The target is an HPt domain-containing protein from Candidatus Aminicenantes.

Target sequence: MAGKNSTPAPIDRKEALERIGGDAAFLQELLGIYDEDFHNKYDELGKAVEEKDFQVIREAGHYLKGASANLSLPALREAAWKMEQAGQNQDLKAAREALEALEREYRRLKDFLRESG

Starting nanobody, numbered sequentially along the chain: EVQLVESGGGLVQAGESLRLSCAASGSVEEAYLMGWYRQPPGKQREGVAAINSIGVTAYAESVKGRFAISKANAKNTVYLQMNSLRPEDTAVYYCKVLTEEGSYWGQGTQVTVSS

Predicted complex (target, then binder):
Amino acid sequence: MAGKNSTPAPIDRKEALERIGGDAAFLQELLGIYDEDFHNKYDELGKAVEEKDFQVIREAGHYLKGASANLSLPALREAAWKMEQAGQNQDLKAAREALEALEREYRRLKDFLRESG
Amino acid sequence: EVQLVESGGGLVQAGESLRLSCAASGSVEEAYLMGWYRQPPGKQREGVAAINSIGVTAYAESVKGRFAISKANAKNTVYLQMNSLRPEDTAVYYCKVLTEEGSYWGQGTQVTVSS
């Protein structure tokens, strides 16, 4: 009844916790690893889009897709998948759109984690 | 095909150290995340430590300051240095590796810490 919504939460926290034995502090540590991964790959992707380096676009997108899936981050996984596809298809417009989506969803995740806890 | 082989487990007394290693064999791609999990007797498997491809680490609170995860330059081996061991660290320790093809688990190595 409550919560009729279009967009899934930035993290499926229940699934993520179940995978690691319920340890919320360890999950927070894993999210810290993801934070470093995201910043490094986002910077790399920004440069690759400017330089039209589609190999880097595909590879960094693929990396973030796996990292996002590992932590049950569906929106970031989707944005990273779109980046990977943009690199594979050499589609610069799609790459720019995916870069914007990655930044937006990363911010949404960080806001969600700050509010919840 | 990727196979993970853990080694280094054994029986030690409280306060002593052990070093676990996990080697990947077969066709190995660079792992996004490598880690150690453990299953204490009668309990669910729980996370212990993780390290990503650029060396950023994470630890369960119960092992922080005592355990150190690291990886070899070859990118297919991960280690867990376990210092100041306690009886509650007794468990089967499993290596887990996340790659682009999915996650892989080792068969486990027993660590027993006696008082």

All structures and changes in binding are computational predictions, and none has been confirmed by measurement.

## Candidate 1: N52R, V56K

Following N52R and V56K in CDR2, the complex is predicted to be less stable. In the starting design, which remains the baseline, Asn52 hydrogen-bonds to target Asp37, and Val56 rests against target Ile33 and Glu36. The new positive charges might seem to suit this acidic patch, but the candidate cannot be placed reliably, so its contacts offer no explanation.

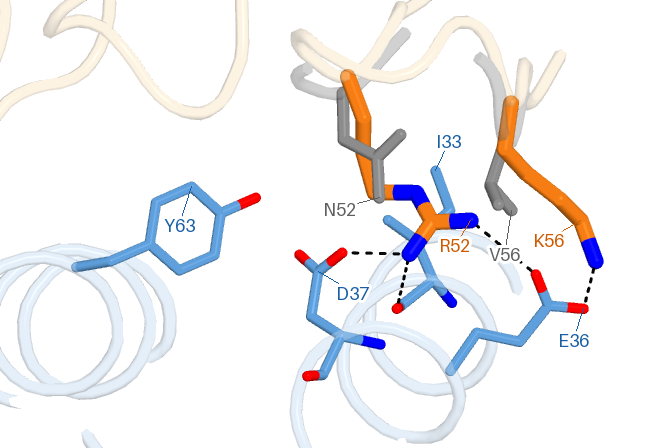
N52R and V56K near target Ile33, Glu36 and Asp37, with old side chains gray, new ones orange and target residues blue. Only one of the repeated predictions is pictured each time, with dashes for its possible hydrogen bonds; the description keeps to bonds found in a majority of the models.

## Candidate 2: Y32V, N52Q

Relative to the baseline, Y32V and N52Q make the modelled interaction far weaker. Tyr32 in CDR1 hydrogen-bonds to target His62 and lies against target Tyr63 and Gly66. Valine cannot form that bond, and glutamine may be too long to replace Asn52, although the candidate's binding geometry is uncertain.

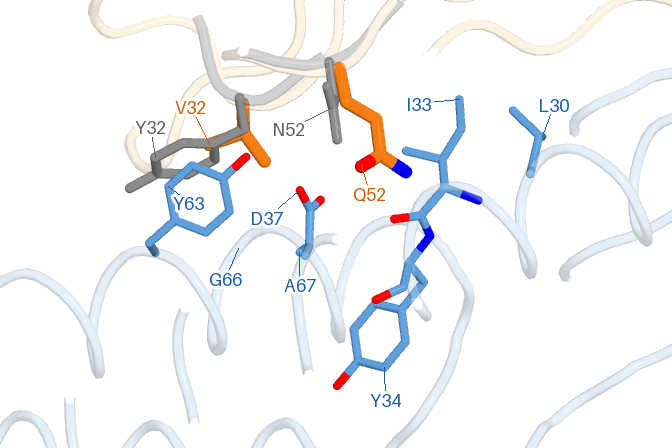
Y32V and N52Q, laid onto the baseline pose, near target Asp37, Tyr63 and Gly66.

## Candidate 3: I54L

I54L produces tighter predicted binding. Ile54 in CDR2 only grazes target Asp37 and Asn40, whereas leucine packs against target Tyr63. Branching farther from the backbone probably helps it reach the ring, outweighing the loss of binder Ser53's hydrogen bond to the same tyrosine. I54L enters the baseline.

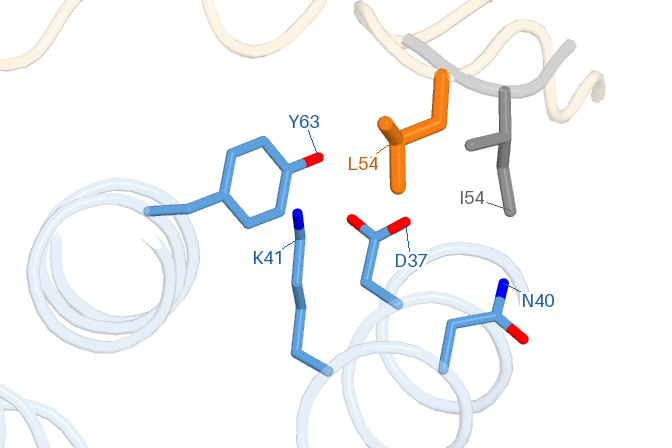
I54L beside target Asp37, Asn40, Lys41 and Tyr63.

## Candidate 4: S53Y

The S53Y mutation is computed to be detrimental. Ser53 in CDR2 now has little contact with target Tyr63. Tyrosine packs against that ring and hydrogen-bonds to target Lys41, but the backbone of framework Gly47 loses its bond to target Asp23. Accommodating the larger residue may disturb the nanobody's seating.

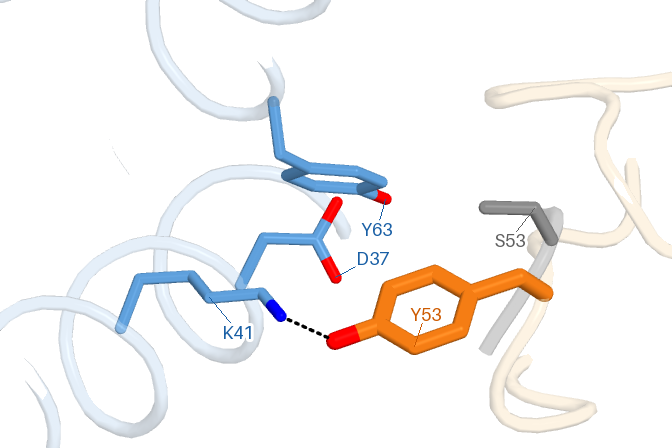
S53Y beside target Asp37, Lys41 and Tyr63.

## Candidate 5: N52V, S53Q, S103Q

N52V, S53Q and S103Q give a far worse predicted binder. Val52 cannot keep the hydrogen bond to target Asp37, and Gln103 in CDR3 loses a marginal contact with target Arg19. Although Gln53 meets target Tyr63, the nanobody shifts, and its framework bonds to target Ile20 and Asp23 disappear. The individual effects are unresolved.

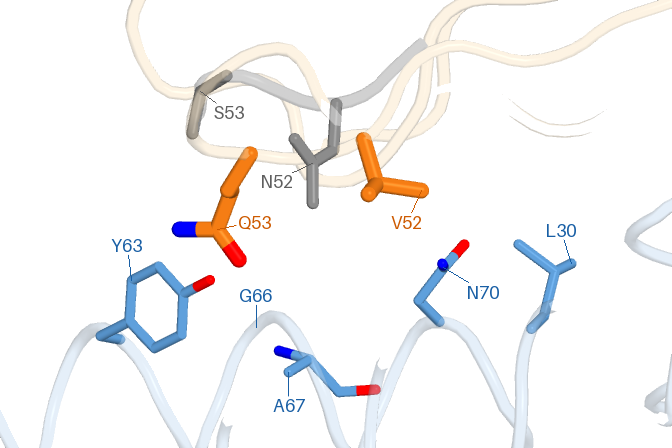
N52V and S53Q near target Leu30, Tyr63 and Asn70, with the old binder laid onto the new pose.

## Candidate 6: A31S, S53G

Following A31S and S53G, the modelled complex is far more stable. Ala31 in CDR1 has no persistent contact, but serine nestles against target Tyr63 and Gly66 and bonds through its backbone to target Asn70. Binder Glu29, Glu30 and Leu33 also engage target His62, Tyr63 and Ile33, respectively, while binder Tyr32 loses packing. Gly53 makes no lasting contact and may leave room for CDR1 to settle. Both mutations join the baseline, and the gain belongs to the pair.

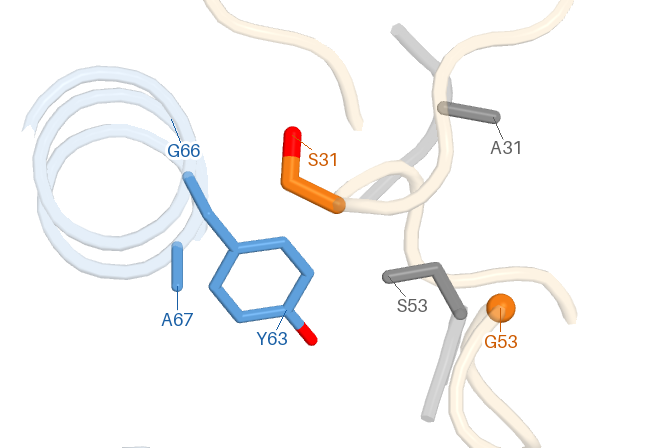
A31S and S53G near target Tyr63, Gly66 and Ala67, with the old binder laid onto the new pose.

## Candidate 7: L98W, G102N

Relative to the baseline, L98W and G102N in CDR3 weaken the predicted interaction. Trp98 keeps leucine's contacts with target Arg19, Ile20 and Asn70, reaches target Leu30 and hydrogen-bonds to the target Arg19 backbone. Binder position 102 stays peripheral. The added contacts do not explain the decline.

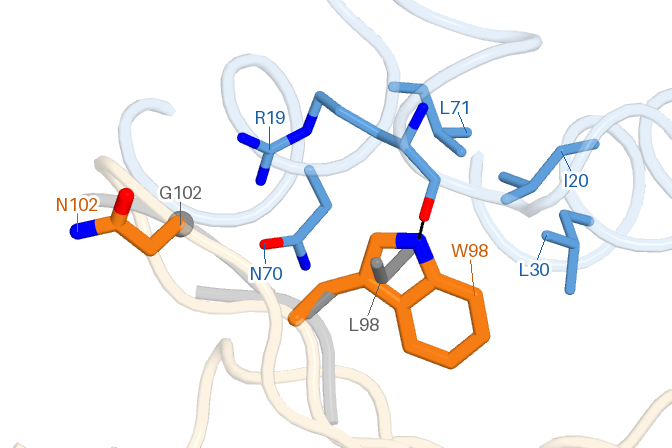
L98W and G102N near target Arg19, Ile20, Leu30 and Asn70.

## Candidate 8: L33G

L33G produces far weaker predicted binding. Leu33 in CDR1 covers target Leu30 and Ile33, while glycine merely brushes target Asn70, probably leaving that hydrophobic helix surface poorly filled. In CDR3, Leu98 also loses its packing against target Ile20, and Glu100 its salt bridge to target Arg77.

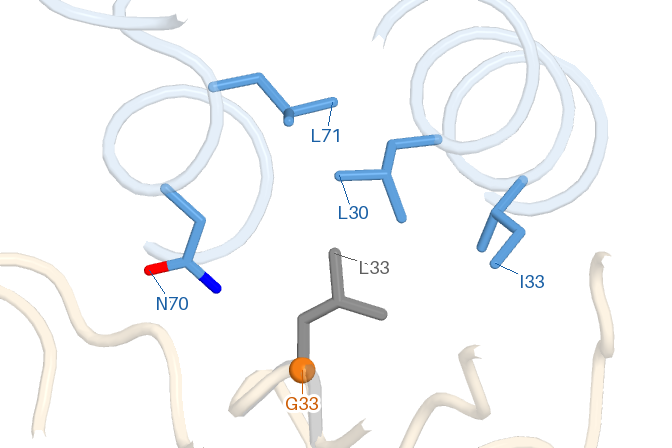
L33G beside target Leu30, Ile33, Asn70 and Leu71.

## Candidate 9: L33I

The L33I mutation is computed to be essentially inconsequential. Isoleucine touches target Leu30 and Ile33 more lightly than leucine, and binder Glu100 loses its salt bridge. New contacts from binder Ser31 to target Ala67 and from the Glu100 backbone to target Asn70 may compensate. The baseline keeps leucine.

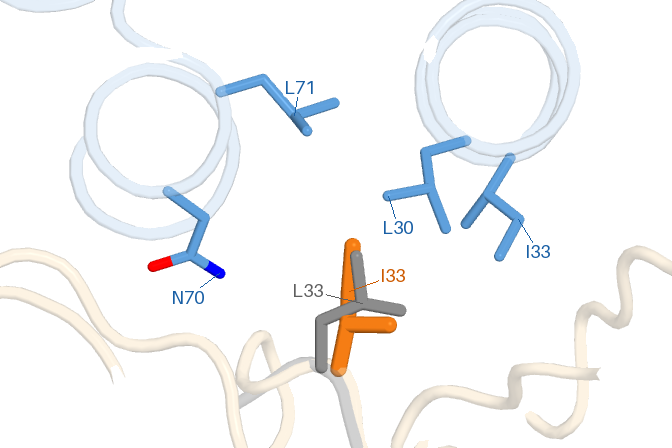
L33I beside target Leu30, Ile33, Asn70 and Leu71.

## Candidate 10: L33W

L33W gives a far worse predicted binder. Tryptophan retains leucine's partners and adds target Tyr34 and Leu71, while binder Glu100 loses its packing against target Lys65. The contacts alone do not account for so large a penalty; the rigid double ring may fit only with strain.

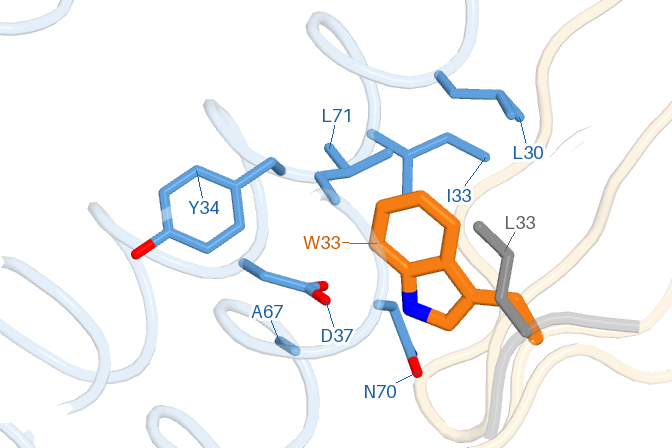
L33W among target Leu30, Ile33, Tyr34 and Leu71.

## Candidate 11: L33Y, N52K, V56I

Following L33Y, N52K and V56I, the complex is expected to be far less stable. Tyr33 extends to target Asn70 and Leu71, Lys52 replaces a hydrogen bond to target Asp37 with a salt bridge, and Ile56 also reaches that aspartate. However, binder Leu54, Leu98 and Glu100 lose packing against target Tyr63, Ile20 and Lys65, respectively. The combined bulk may displace these existing contacts.

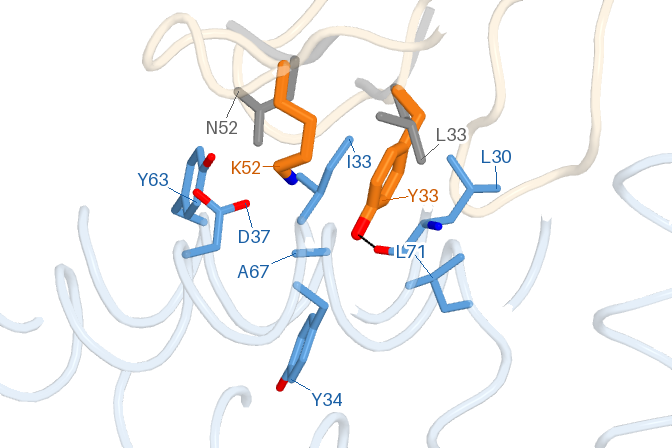
L33Y and N52K near target Leu30, Ile33, Asp37 and Tyr63.

## Candidate 12: E29N

Relative to the baseline, E29N makes the modelled interaction neither appreciably stronger nor weaker. The shorter CDR1 side chain gives up glutamate's hydrogen bond to target His62, suggesting that this bond is dispensable or offset by new packing between binder Asn52 and target Ile33. The mutation is not retained.

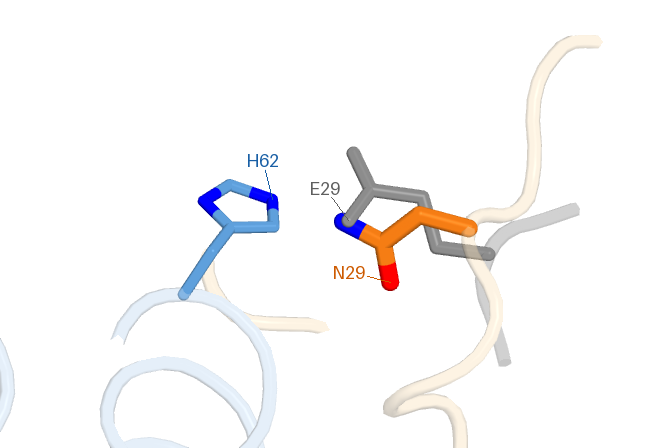
E29N beside target His62.

## Candidate 13: A50M, L98S, G102S

A50M, L98S and G102S produce far weaker predicted binding. Met50 in CDR2 keeps alanine's contact with target Phe26 and adds target Leu30, while Ser102 remains peripheral. Ser98 loses target Ile20 and only skims target Arg19 and Asn70. Lost hydrophobic packing in CDR3 is a plausible cause, although L98S is not tested alone.

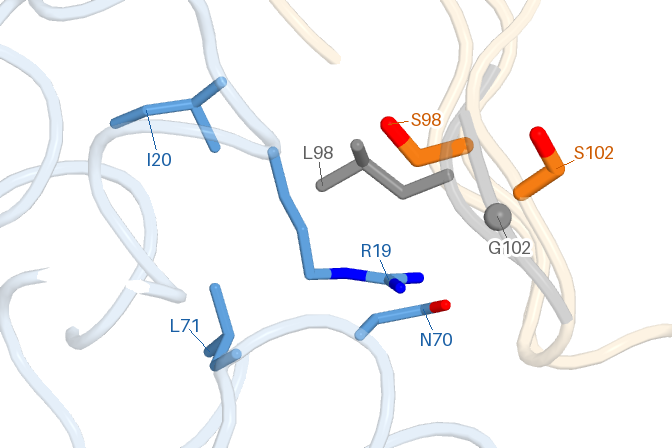
L98S and G102S near target Arg19, Ile20 and Asn70.

## Candidate 14: E30W, S31N, L33Y

The combination of E30W, S31N and L33Y is computed to be roughly neutral. Trp30 largely loses contact with target Tyr63, but Asn31 preserves serine's interactions and adds a bond to the target His62 backbone. Tyr33 leaves target Leu30 and hydrogen-bonds to target Asp37. Tyrosine thus appears tolerable here with suitable neighbors. The baseline is unchanged.

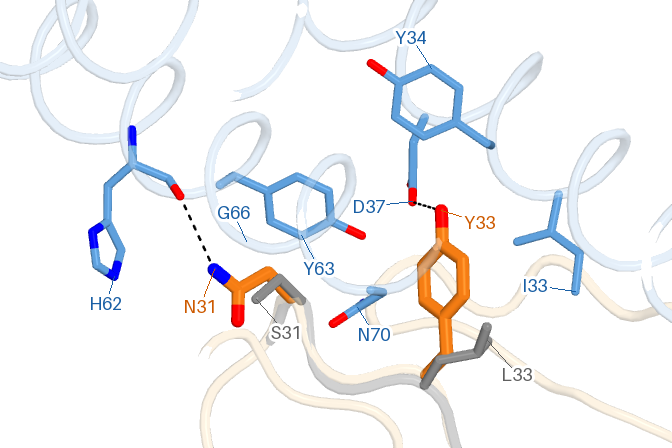
L33Y and S31N near target Ile33, Asp37, His62 and Tyr63.

## Candidate 15: E30L

E30L gives essentially no change in predicted binding and is not retained. Leucine lies against target Tyr63 as glutamate does, suggesting that this CDR1 contact needs no charge. Binder Glu100 loses its contacts with target Lys65 and Arg77 at no evident net cost.

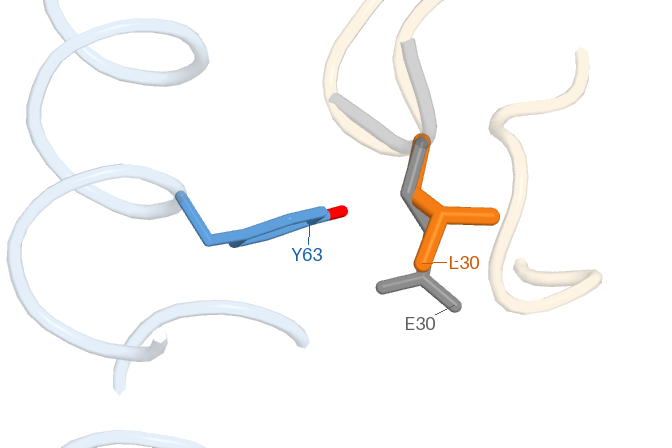
E30L beside target Tyr63.

## Candidate 16: S31A, L54A, Y59D

Following S31A, L54A and Y59D, the modelled complex is far less stable. Neither alanine maintains a target contact, and binder Glu30 also disengages, stripping much of the packing from target Tyr63. Asp59 in CDR2, like the tyrosine it replaces, hardly reaches target Phe26 and Glu29. The alanines are therefore the likelier causes, although a charge effect from Asp59 is possible.

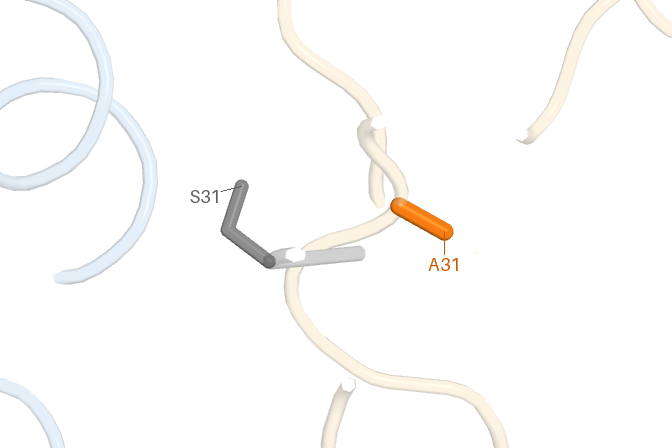
S31A, with the old binder laid onto the new pose and no target residue close enough to be drawn.

## Candidate 17: N52S, L98I, T99G

Relative to the baseline, N52S, L98I and T99G strengthen the predicted interaction. Ser52 keeps the hydrogen bond to target Asp37, while the binder Gly53 backbone takes over bonding to target Tyr63 and binder Leu54 gains packing against target Asp37. Ile98 retains target Ile20 and Asn70 but not Arg19, to which Gly99 preserves a backbone bond. Framework Tyr37 regains a bond to the target Ile20 backbone. Smaller residues at 52 and 99 may allow closer seating. All three mutations enter the baseline.

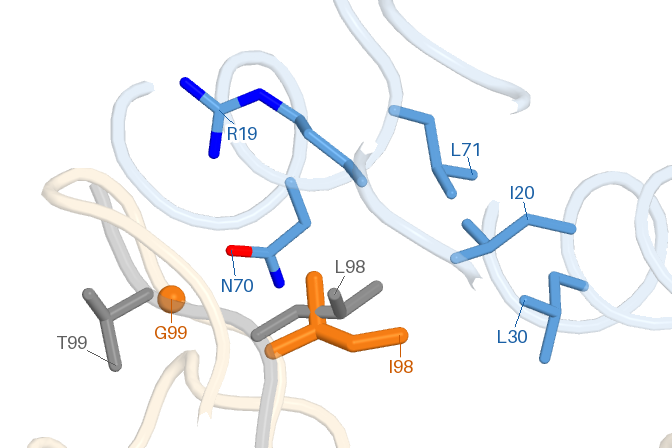
L98I and T99G near target Arg19, Ile20 and Asn70.

## Candidate 18: L54V, G99Y, G102A

L54V, G99Y and G102A produce weaker predicted binding. Val54 still meets target Tyr63 but lacks leucine's reach to target Asp37, Asn40 and Lys41. Tyr99 loses the backbone bond to target Arg19, Ala102 makes no lasting contact, and binder Ile98 parts from target Ile20. Reduced CDR2 packing and a rearranged CDR3 may both contribute.

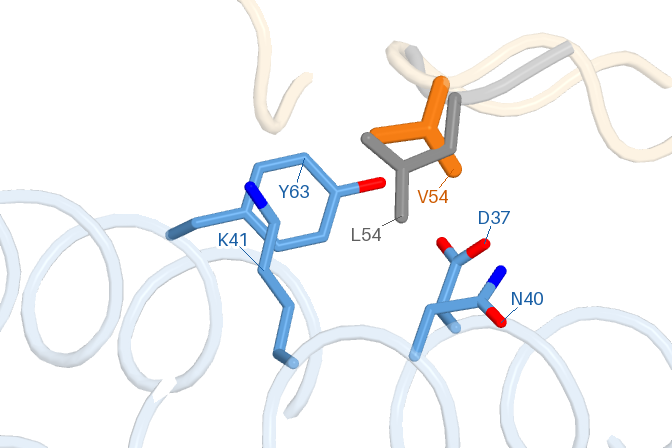
L54V beside target Asp37, Asn40, Lys41 and Tyr63.

## Final design

Candidate 17 is the best design overall, with a confidently modelled interface and far stronger predicted binding than the start. It carries A31S, N52S, S53G, I54L, L98I and T99G.

Final sequence: EVQLVESGGGLVQAGESLRLSCAASGSVEESYLMGWYRQPPGKQREGVAAISGLGVTAYAESVKGRFAISKANAKNTVYLQMNSLRPEDTAVYYCKVIGEEGSYWGQGTQVTVSS

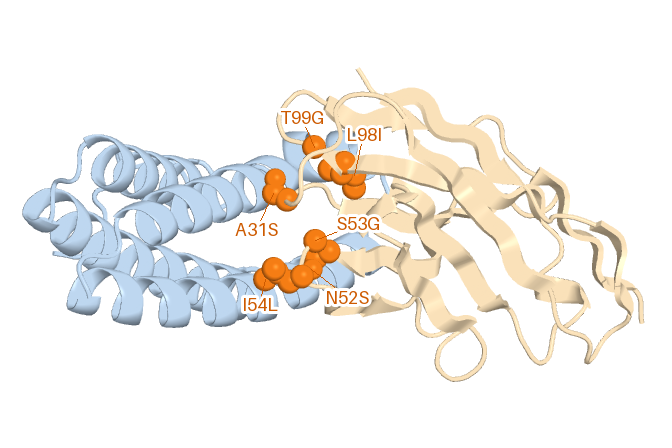
The final complex, with the target pale blue, the binder pale orange and side chains that differ from the start as orange spheres.

## What the predictions favor

Single mutations give the clearest guidance: the predictions favor leucine at binder position 54, against target Tyr63, and a medium-sized aliphatic residue at 33, facing target Leu30 and Ile33. Combined mutations suggest a compact polar residue at 31 beside target Gly66, a short hydrogen-bond donor at 52 for target Asp37, glycine at 53 and 99, and isoleucine or leucine at 98 against target Ile20. Binder Tyr37, Val56, Ala58 and Lys64 supply further contacts, while binder positions 29 and 30 tolerate the substitutions tried.

The predictions disfavor glycine or tryptophan at 33 and tyrosine at 53. Less certainly, they disfavor long or nonpolar residues at 52, shorter ones at 54, and serine or tryptophan at 98. Larger side chains often add contacts without improving predicted binding, so this target appears best served by compact loops with a few well-fitted hydrophobic residues.